Client: The target is a ubiquitin-like domain-containing protein from Papaver, possibly just one domain of it: MSGNPGEATEHAGFISLKIKSNDGIEVFFWTKRNIKLLKLMIAYCDRKELDINTIVFLMDGTAIKAEQTPDELQLEDGDEIDAFEQQI

My starting nanobody is: QVQLVESGGGLVQAGGSLRLSCAASERTISKYIMGWFRQAPGKEREFVAAIDPGGVSTDYADSVKGRFTISRDNNKNTISLQMNSLKPEDTAVYYCAAVKDDVIERSGGNLDHWGQGTQVTVSS

Predicted complex (target, then binder):
């Protein structure tokens, strides 16, 4: 008999996330908590016709890595990710 | 290849209800995120509701929360949208849509399969 309810469930729910550029364009996603954020980054860049290699994604000022997941970053429903083009 | 066909649209007075249905012509849709979108004349297509492959998680546009309910029946290869307390601003062509992915863009940009739409008209 287990006292660990979380063992029977993964955090497989869906959350809504917003990716927002400094140009004011927002893209809303509904996504699993356990996907690699690379999927959101690709979808955002495809939607915006941007080169993913020129875009930095930030959560609260900290760069997000493509291999991280919403669960690893403890993202909550309605959280925002900032996207901006690297300056060169 | 998945073909989607909507049904159940029609004319209804404000405060009324309609139930839309969407049937997939083949393939199990059990691995697809499914959704409903709508487009009123002169406006962009907008998100209404989405449901995960397992039918456990749902998402709704704020304008329809509490009034609309999305559901799916994977055995019948269908999804449905129960629309209650209808308002004239709900008037639109309603589209069923699907993607085989772990994410949906709520603007509809990553959806691979779209139905032809069913007209819903809500009169005052």
């Amino acid at each position: 008999m287990s006292g660990n309810p979380g063992e029977a469930t993964e955090h497989a729910g869906f959350i809504s996330l917003k990716i927002k550029s400094n140009d004011g364009i927002e893209v809303f996603f509904w996504t699993k908590r356990n996907i690699k954020l690379l999927k959101l980054m690709i979808a955002y860049c495809d939607r915006k016709e941007l080169d993913i290699n020129t875009i930095v994604f930030l959560m609260d000022g900290t760069a997000i890595k493509a291999e991280q997941t919403p669960d690893e970053l403890q993202l909550e429903d309605g959280d925002e990710i900032d996207a901006f083009e690297q300056q060169i | 290849q998945v073909q989607l066909v909507e049904s159940g649209g029609g004319l209804v007075q404000a405060g009324g209800s309609l139930r839309l249905s969407c049937a997939a012509s083949e393939r199990t849709i059990s691995k697809y995120i499914m959704g409903w979108f709508r487009q009123a004349p002169g406006k962009e297509r907008e998100f209404v509701a989405a449901i995960d492959p397992g039918g456990v998680s749902t998402d709704y546009a704020d304008s329809v929360k509490g009034r609309f309910t999305i559901s799916r029946d994977n055995n019948k290869n269908t999804i449905s949208l129960q629309m209650n307390s209808l308002k004239p601003e709900d008037t639109a062509v309603y589209y069923c849509a699907a993607v085989k992915d772990d994410v949906i863009e709520r603007s509809g940009g990553n959806l691979d399969h779209w139905g032809q739409g069913t007209q819903v008209t809500v009169s005052s």

Where does it sit?

Consultant: On target strands bearing Phe14, Ser16 and Phe28 through Lys32, with nearby loop residues Gly13 and Ile35 and helical residues Lys39, Leu40, Ala43 and Arg47. The binder's CDR1 and CDR2 cover Phe14 and Trp30, while CDR3 runs along a strand and reaches the helical residues. Numbering is sequential along each chain, not an antibody scheme. All structures and outcomes here are computed predictions, and real binding may differ.

Client: Each trial makes substitutions in the template, the best binder so far. What about A50W, where CDR2's Ala50 rests against target Trp30?

Consultant: It scores above the starting design and becomes the template. The new tryptophan also lies against target Trp30, and its broad ring may cover more of that surface.

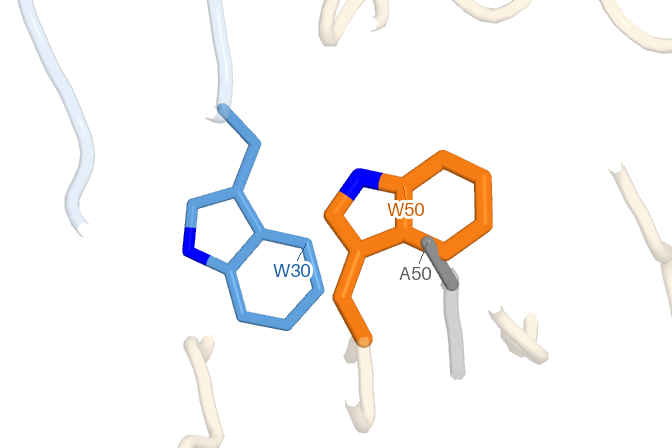
A50W beside target Trp30, with the old side chain gray, the new one orange and target residues blue. Throughout, dashed lines are the polar contacts of just the one model drawn; only those that persist from model to model count as bonds in the text.

Client: And K31S+E105D? Binder Lys31 has no stable contact; Glu105 touches target Val27 and Phe29 and forms a salt bridge with Arg47.

Consultant: A predicted gain, so both are kept. Ser31 makes no stable contact either, while the shorter Asp105 gives up target Val27 but retains Phe29 and the salt bridge. The contacts don't explain the improvement.

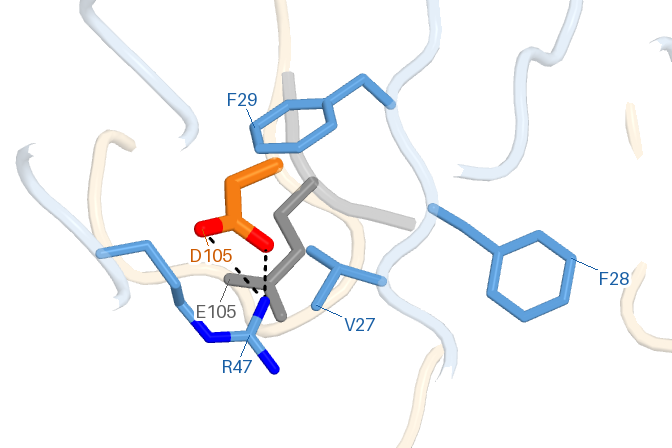
E105D with target Val27, Phe29 and Arg47.

Client: How about I51F+S57D+R106I? Binder Ile51 grazes target Trp30, Ser57 touches Trp30 and hydrogen-bonds to Phe14's backbone, and Arg106 lies against Phe28, pairing backbones with it.

Consultant: The modelled interaction gets much weaker, so the template stays. Binder Phe51 makes no lasting contact, Asp57 trades serine's contacts for target Ala12, and Ile106 holds on to Phe28. A disturbed CDR2 may be responsible, but no substitution is isolated.

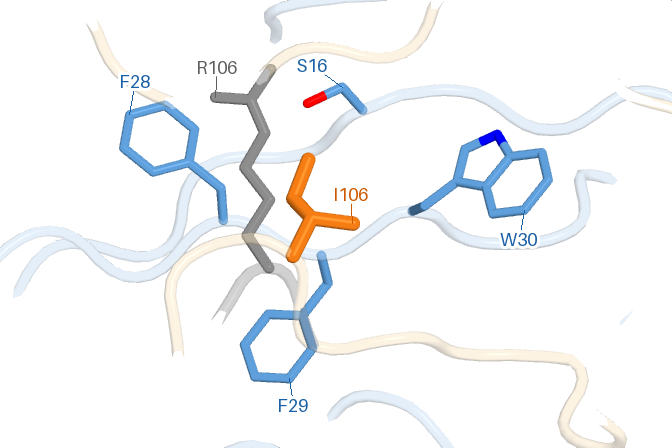
R106I with target Phe28, Phe29 and Trp30.

Client: What of W50A+V103L+I104L? Binder Trp50 touches target Trp30, Val103 sits against Phe29, Lys39 and Leu40, and Ile104 pairs backbones with Trp30.

Consultant: This is predicted to bind better and becomes the template, with alanine back at 50. Binder Ala50 and Leu104 preserve the Trp30 contacts, and Leu103 additionally reaches target Thr31, Ile35 and Ala43. Fuller packing between strand and helix may help, though the credit belongs to the set.

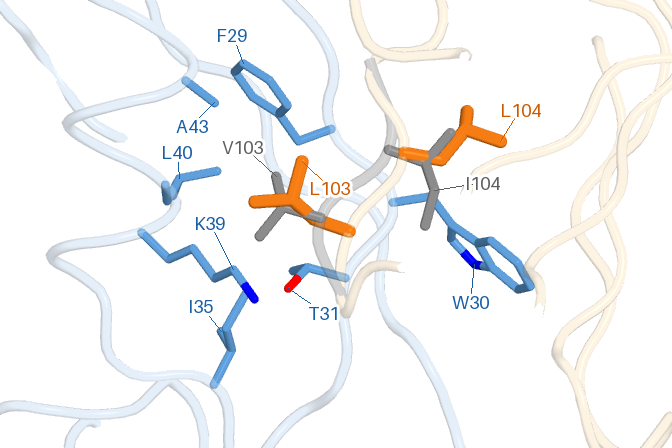
V103L+I104L with target Phe29, Trp30, Ile35 and Leu40.

Client: Then D52Q+D59F+L103M? Binder Asp52 touches target Phe14, Asp59 touches Trp30, and Leu103 fills that strand-helix pocket.

Consultant: It scores far below the template and is dropped. Binder Gln52 adds target Ala12 and Phe59 adds Ser16, but Met103 loses Ile35 and Ala43. Binder Ser57's packing and Asp102's salt bridge to target Lys39 also disappear, which may outweigh the additions.

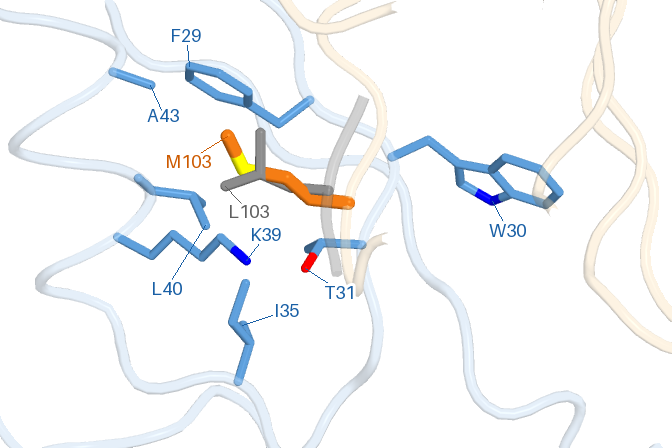
L103M with target Phe29, Ile35, Leu40 and Ala43.

Client: What happens with D59Y+V99L? Binder Asp59 lies against target Trp30, and Val99 has no regular contact.

Consultant: The modelled interaction gets stronger, and both enter the template. Binder Tyr59 spans target Ser16 and Trp30, and Leu104 now packs against Trp30, although Leu103 leaves Ala43. An aromatic ring plausibly suits this surface better than a carboxylate, but Leu99, still without a partner, could contribute indirectly.

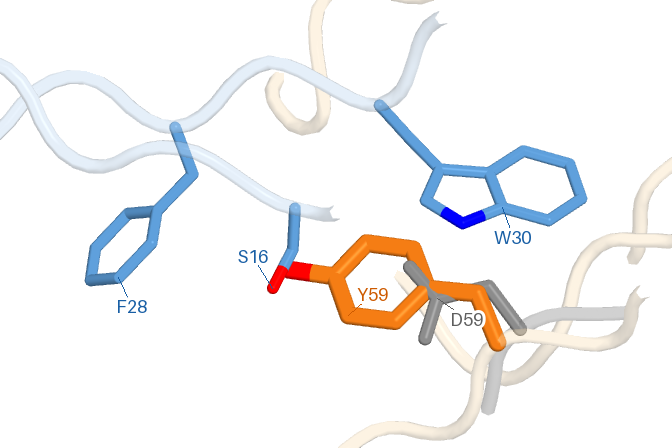
D59Y with target Ser16, Phe28 and Trp30.

Client: And S57K+L103V? Binder Ser57 hydrogen-bonds to target Phe14's backbone and touches Phe14 and Trp30; Leu103 contacts Phe29, Thr31, Ile35, Lys39 and Leu40.

Consultant: A predicted loss, so neither is kept. Binder Lys57 adds target Gly13 but lacks the hydrogen bond, and Val103 falls short of Ile35 and Leu40. Either loss could matter.

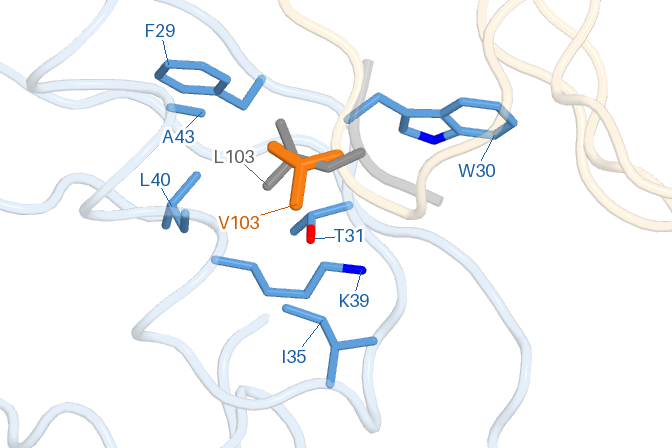
L103V, made alongside S57K, with target Phe29, Ile35 and Leu40.

Client: What about L103V alone, replacing the same leucine in that pocket?

Consultant: It scores about level, and the template retains leucine. Valine misses only target Ile35, so the pocket seems to accept either size. That points to S57K in the previous loss, and cautions against crediting leucine alone for the earlier gain.

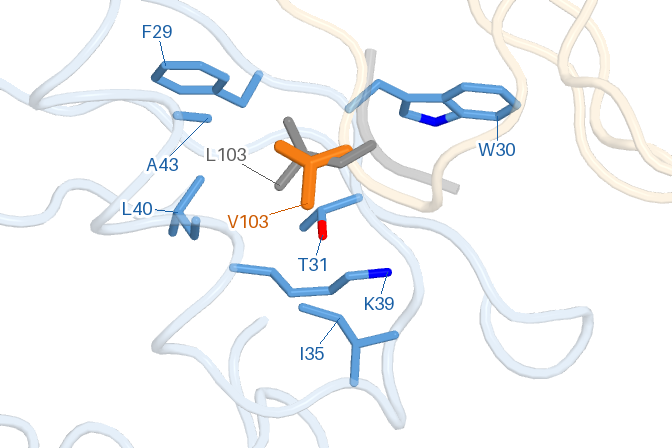
L103V with target Phe29, Thr31, Ile35 and Leu40.

Client: How does P53L+D105Y fare? Binder Pro53 rests on target Phe14, while Asp105 touches Phe29 and forms the Arg47 salt bridge.

Consultant: It is predicted to bind much worse and is set aside. Binder Leu53 leaves Phe14. Tyr105 contacts target Val27, Phe29 and Arg47 and hydrogen-bonds to Ala43's backbone, but cannot supply a negative charge. The binder shifts position, perhaps because anchors in both loops are gone.

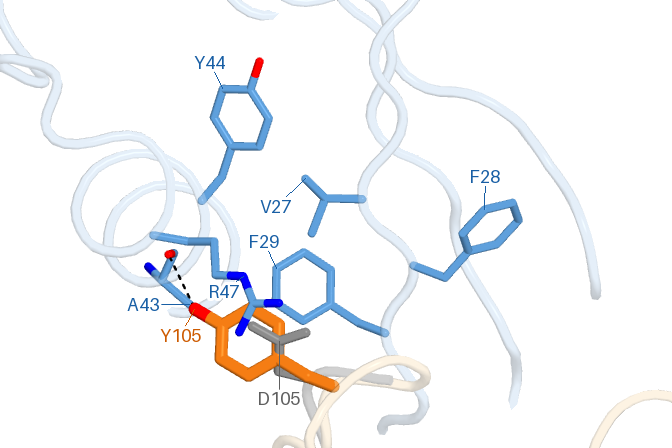
D105Y with target Val27, Phe29, Ala43 and Arg47.

Client: And Y59D+L99N? Binder Tyr59 covers target Ser16 and Trp30; Leu99 has no consistent partner.

Consultant: The predicted loss is large, and the template stands. Binder Asp59 keeps only Trp30, and Asn99 finds no partner, though Arg106 gains a hydrogen bond to target Ser16. This fits a preference for tyrosine at 59, but a polar residue at 99 might also unsettle CDR3.

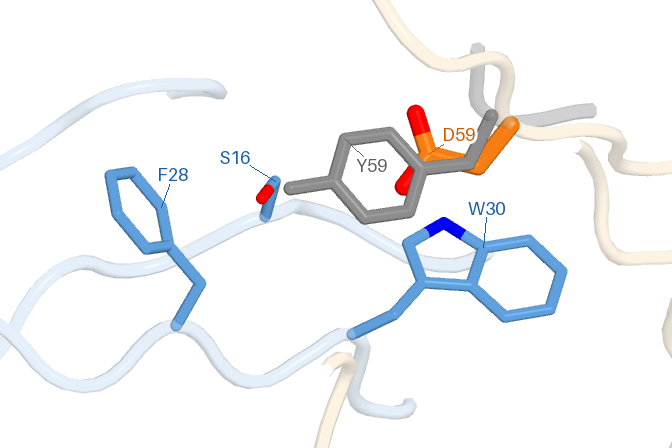
Y59D with target Ser16, Phe28 and Trp30.

Client: What does S57D do by itself? Binder Ser57 has its Phe14 hydrogen bond and packs against target Phe14 and Trp30.

Consultant: The modelled interaction is essentially unchanged, so serine stays. Aspartate keeps the packing, adds target Ala12 and Gly13, and hydrogen-bonds to the backbones of Gly13 and Phe14. A short polar side chain appears sufficient, and extra contacts need not bring a gain. The earlier loss involving S57D may reflect its companions or that older template.

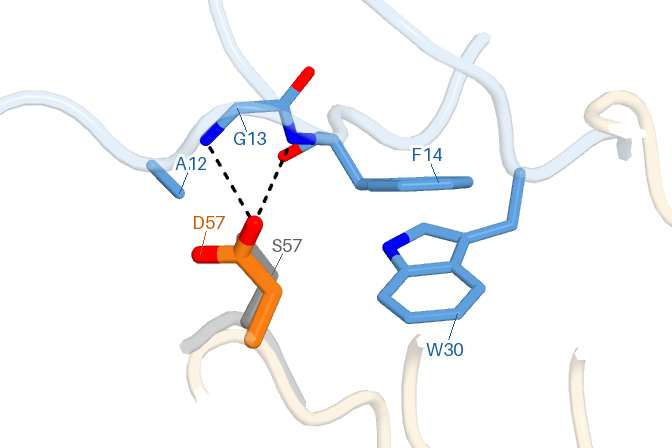
S57D with target Ala12, Gly13, Phe14 and Trp30.

Client: What about T58D+D105G+R106N? Binder Thr58 brushes target Trp30, Asp105 holds Phe29 and Arg47, and Arg106 has its backbone pairing and packing with Phe28.

Consultant: This scores well below the template and is discarded. Binder Asp58 has no lasting contact and Gly105 only skims the target. Asn106 keeps Phe28, touches Trp30 and hydrogen-bonds to Arg47, yet the binder shifts. Losing the salt bridge and making the loop more flexible are plausible causes.

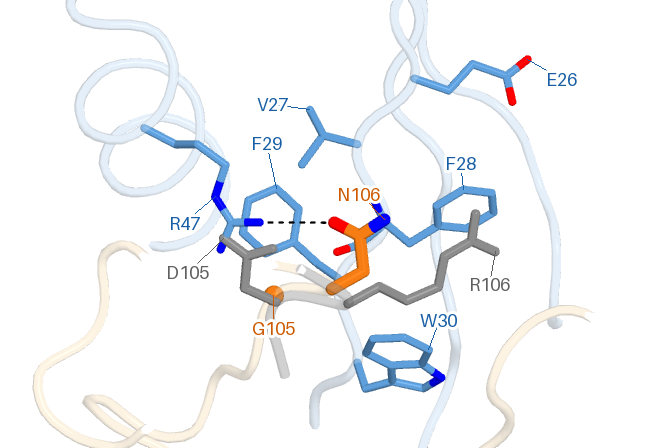
D105G+R106N with target Phe28, Phe29, Trp30 and Arg47.

Client: And S57N+D102S+L103G? Binder Ser57 holds target Phe14 and Trp30, and Leu103 occupies the pocket. Asp102 touches Lys32 and Ile35, with a backbone hydrogen bond to Thr31 and a salt bridge to Lys39.

Consultant: A large predicted loss, and none is adopted. The binder cannot be placed with confidence, so its new contacts are unknown. Removing a charge and the neighbouring hydrophobic side chain together may leave CDR3 too little grip.

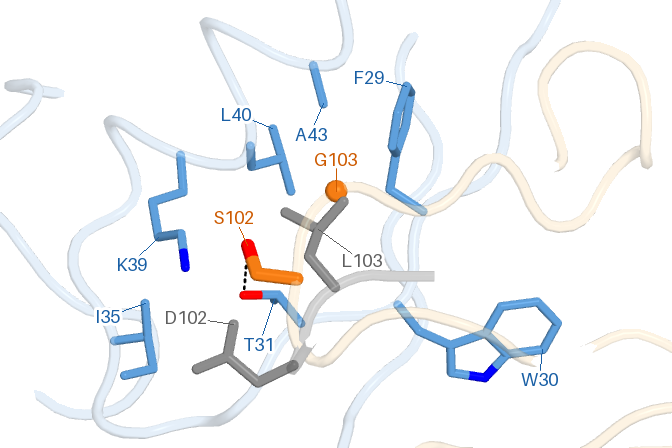
D102S+L103G with target Thr31, Ile35, Lys39 and Leu40.

Client: How about S57L+T58I? Binder Ser57 hydrogen-bonds to target Phe14, and Thr58 just reaches Trp30.

Consultant: The modelled interaction gets far weaker, leaving the template as it is. Binder Leu57 touches target Ala12, Gly13, Phe14 and Trp30, but its side chain cannot hydrogen-bond, and Ile58 remains peripheral. As with lysine, the missing bond may matter, though T58I could share the blame.

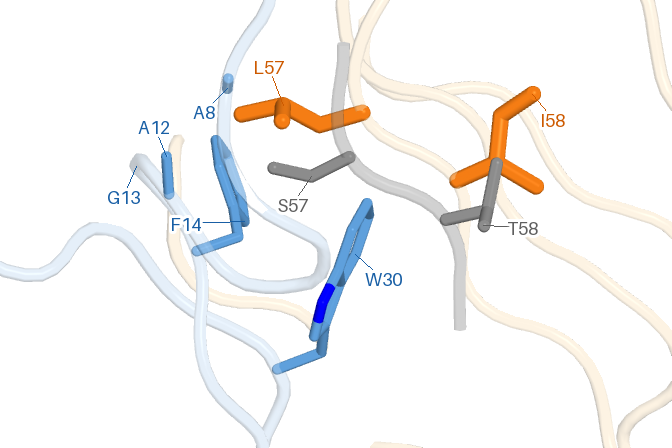
S57L+T58I with target Ala12, Gly13, Phe14 and Trp30.

Client: What of P53W+L104I? Binder Pro53 touches target Phe14; Leu104 packs against Trp30 and pairs with its backbone.

Consultant: Predicted binding is much worse, so both are rejected. Binder Ile104 preserves leucine's contacts, but Trp53 leaves target Phe14, and binder Ile33 and Ser57 lose Trp30. Proline's compact, rigid ring may be shaping CDR2, though its replacement is not isolated here.

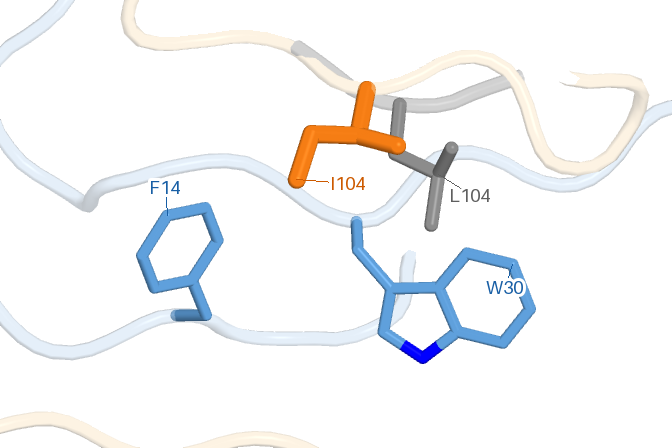
L104I with target Phe14 and Trp30.

Client: And S57G+D102M? Binder Ser57 holds target Phe14 and Trp30, while Asp102 engages Thr31, Lys32, Ile35 and Lys39.

Consultant: It scores far below the template, which stays. Binder Gly57 hardly contacts the target. Met102 keeps Thr31 and Lys32 and reaches Phe14, but loses Ile35 and the Lys39 salt bridge. Giving up polar anchors in both loops is a likely explanation.

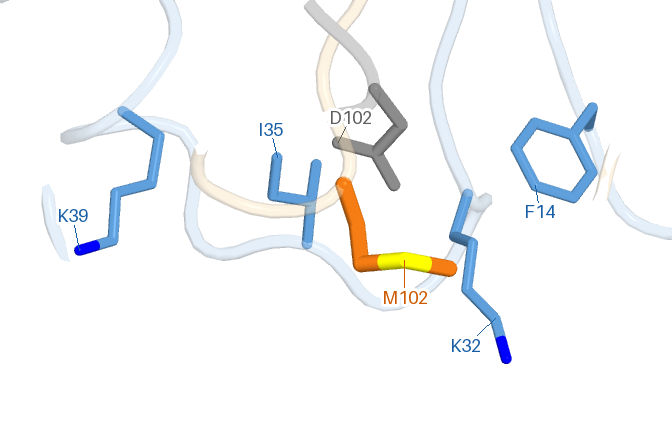
D102M with target Phe14, Lys32, Ile35 and Lys39.

Client: What about D52Q+R106L? Binder Asp52 lies against target Phe14, and Arg106 against Phe28, backbone to backbone.

Consultant: It is predicted to bind worse and isn't retained. Both replacements keep those contacts, and Leu106 adds target Phe29. However, binder Ser57 stops packing against Phe14 and Trp30, as in the other D52Q trial, so the longer glutamine may disturb CDR2.

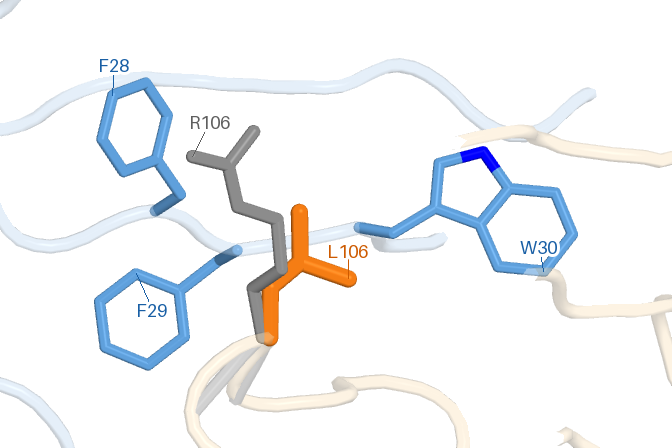
R106L with target Phe28, Phe29 and Trp30.

Client: And D105E+S107R? Binder Asp105 touches target Phe29 and forms a salt bridge with Arg47, to which Ser107 hydrogen-bonds.

Consultant: The result is a large predicted loss, and the template is unchanged. Binder Glu105 keeps both contacts and regains target Val27, but Arg107 puts a positive charge beside Arg47. Repulsion is a reasonable suspect, although aspartate was also part of an earlier gain.

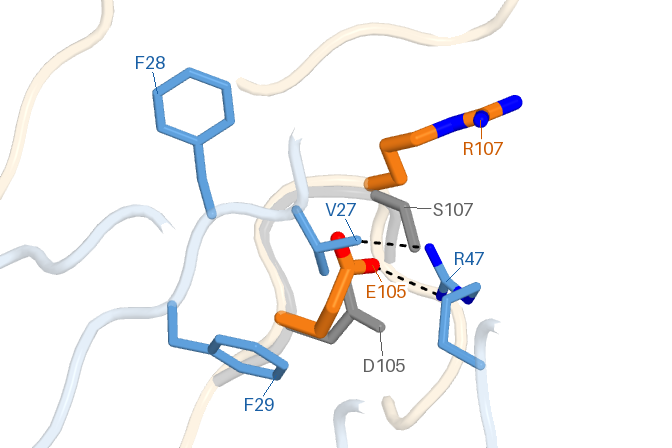
D105E+S107R with target Val27, Phe29 and Arg47.

Client: Which design is best overall?

Consultant: The template carrying K31S+D59Y+V99L+V103L+I104L+E105D. It is predicted to bind far better than the start, with a confidently modelled interface: QVQLVESGGGLVQAGGSLRLSCAASERTISSYIMGWFRQAPGKEREFVAAIDPGGVSTYYADSVKGRFTISRDNNKNTISLQMNSLKPEDTAVYYCAALKDDLLDRSGGNLDHWGQGTQVTVSS

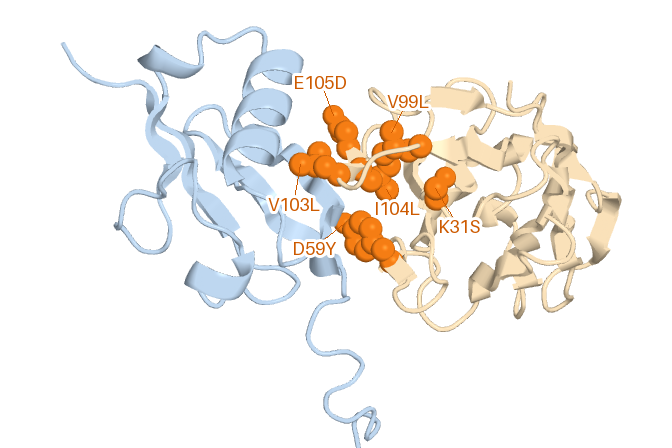
The whole final complex, with the target pale blue, the binder pale orange and side chains differing from the start as orange spheres.

Client: So what does this target want from a binder?

Consultant: The predictions favor a CDR3 whose backbone pairs with target Trp30 and Phe28 through positions 104 and 106. Around that, they favor acids at 101 and 102 for target Lys39, leucine or valine at 103 for the pocket by Phe29 and Leu40, and Asp105 with Ser107 facing Arg47.

Over target Phe14 and Trp30, they favor keeping binder Ile33, Asp52 and Pro53, with serine or aspartate at 57 to hydrogen-bond to the target backbone and tyrosine at 59. They disfavor designs that remove the CDR3 acids, empty the pocket, put bulky residues at 53 or 57, or bring positive charge near target Arg47. Most of these preferences come from combined substitutions, so each position's individual share remains uncertain.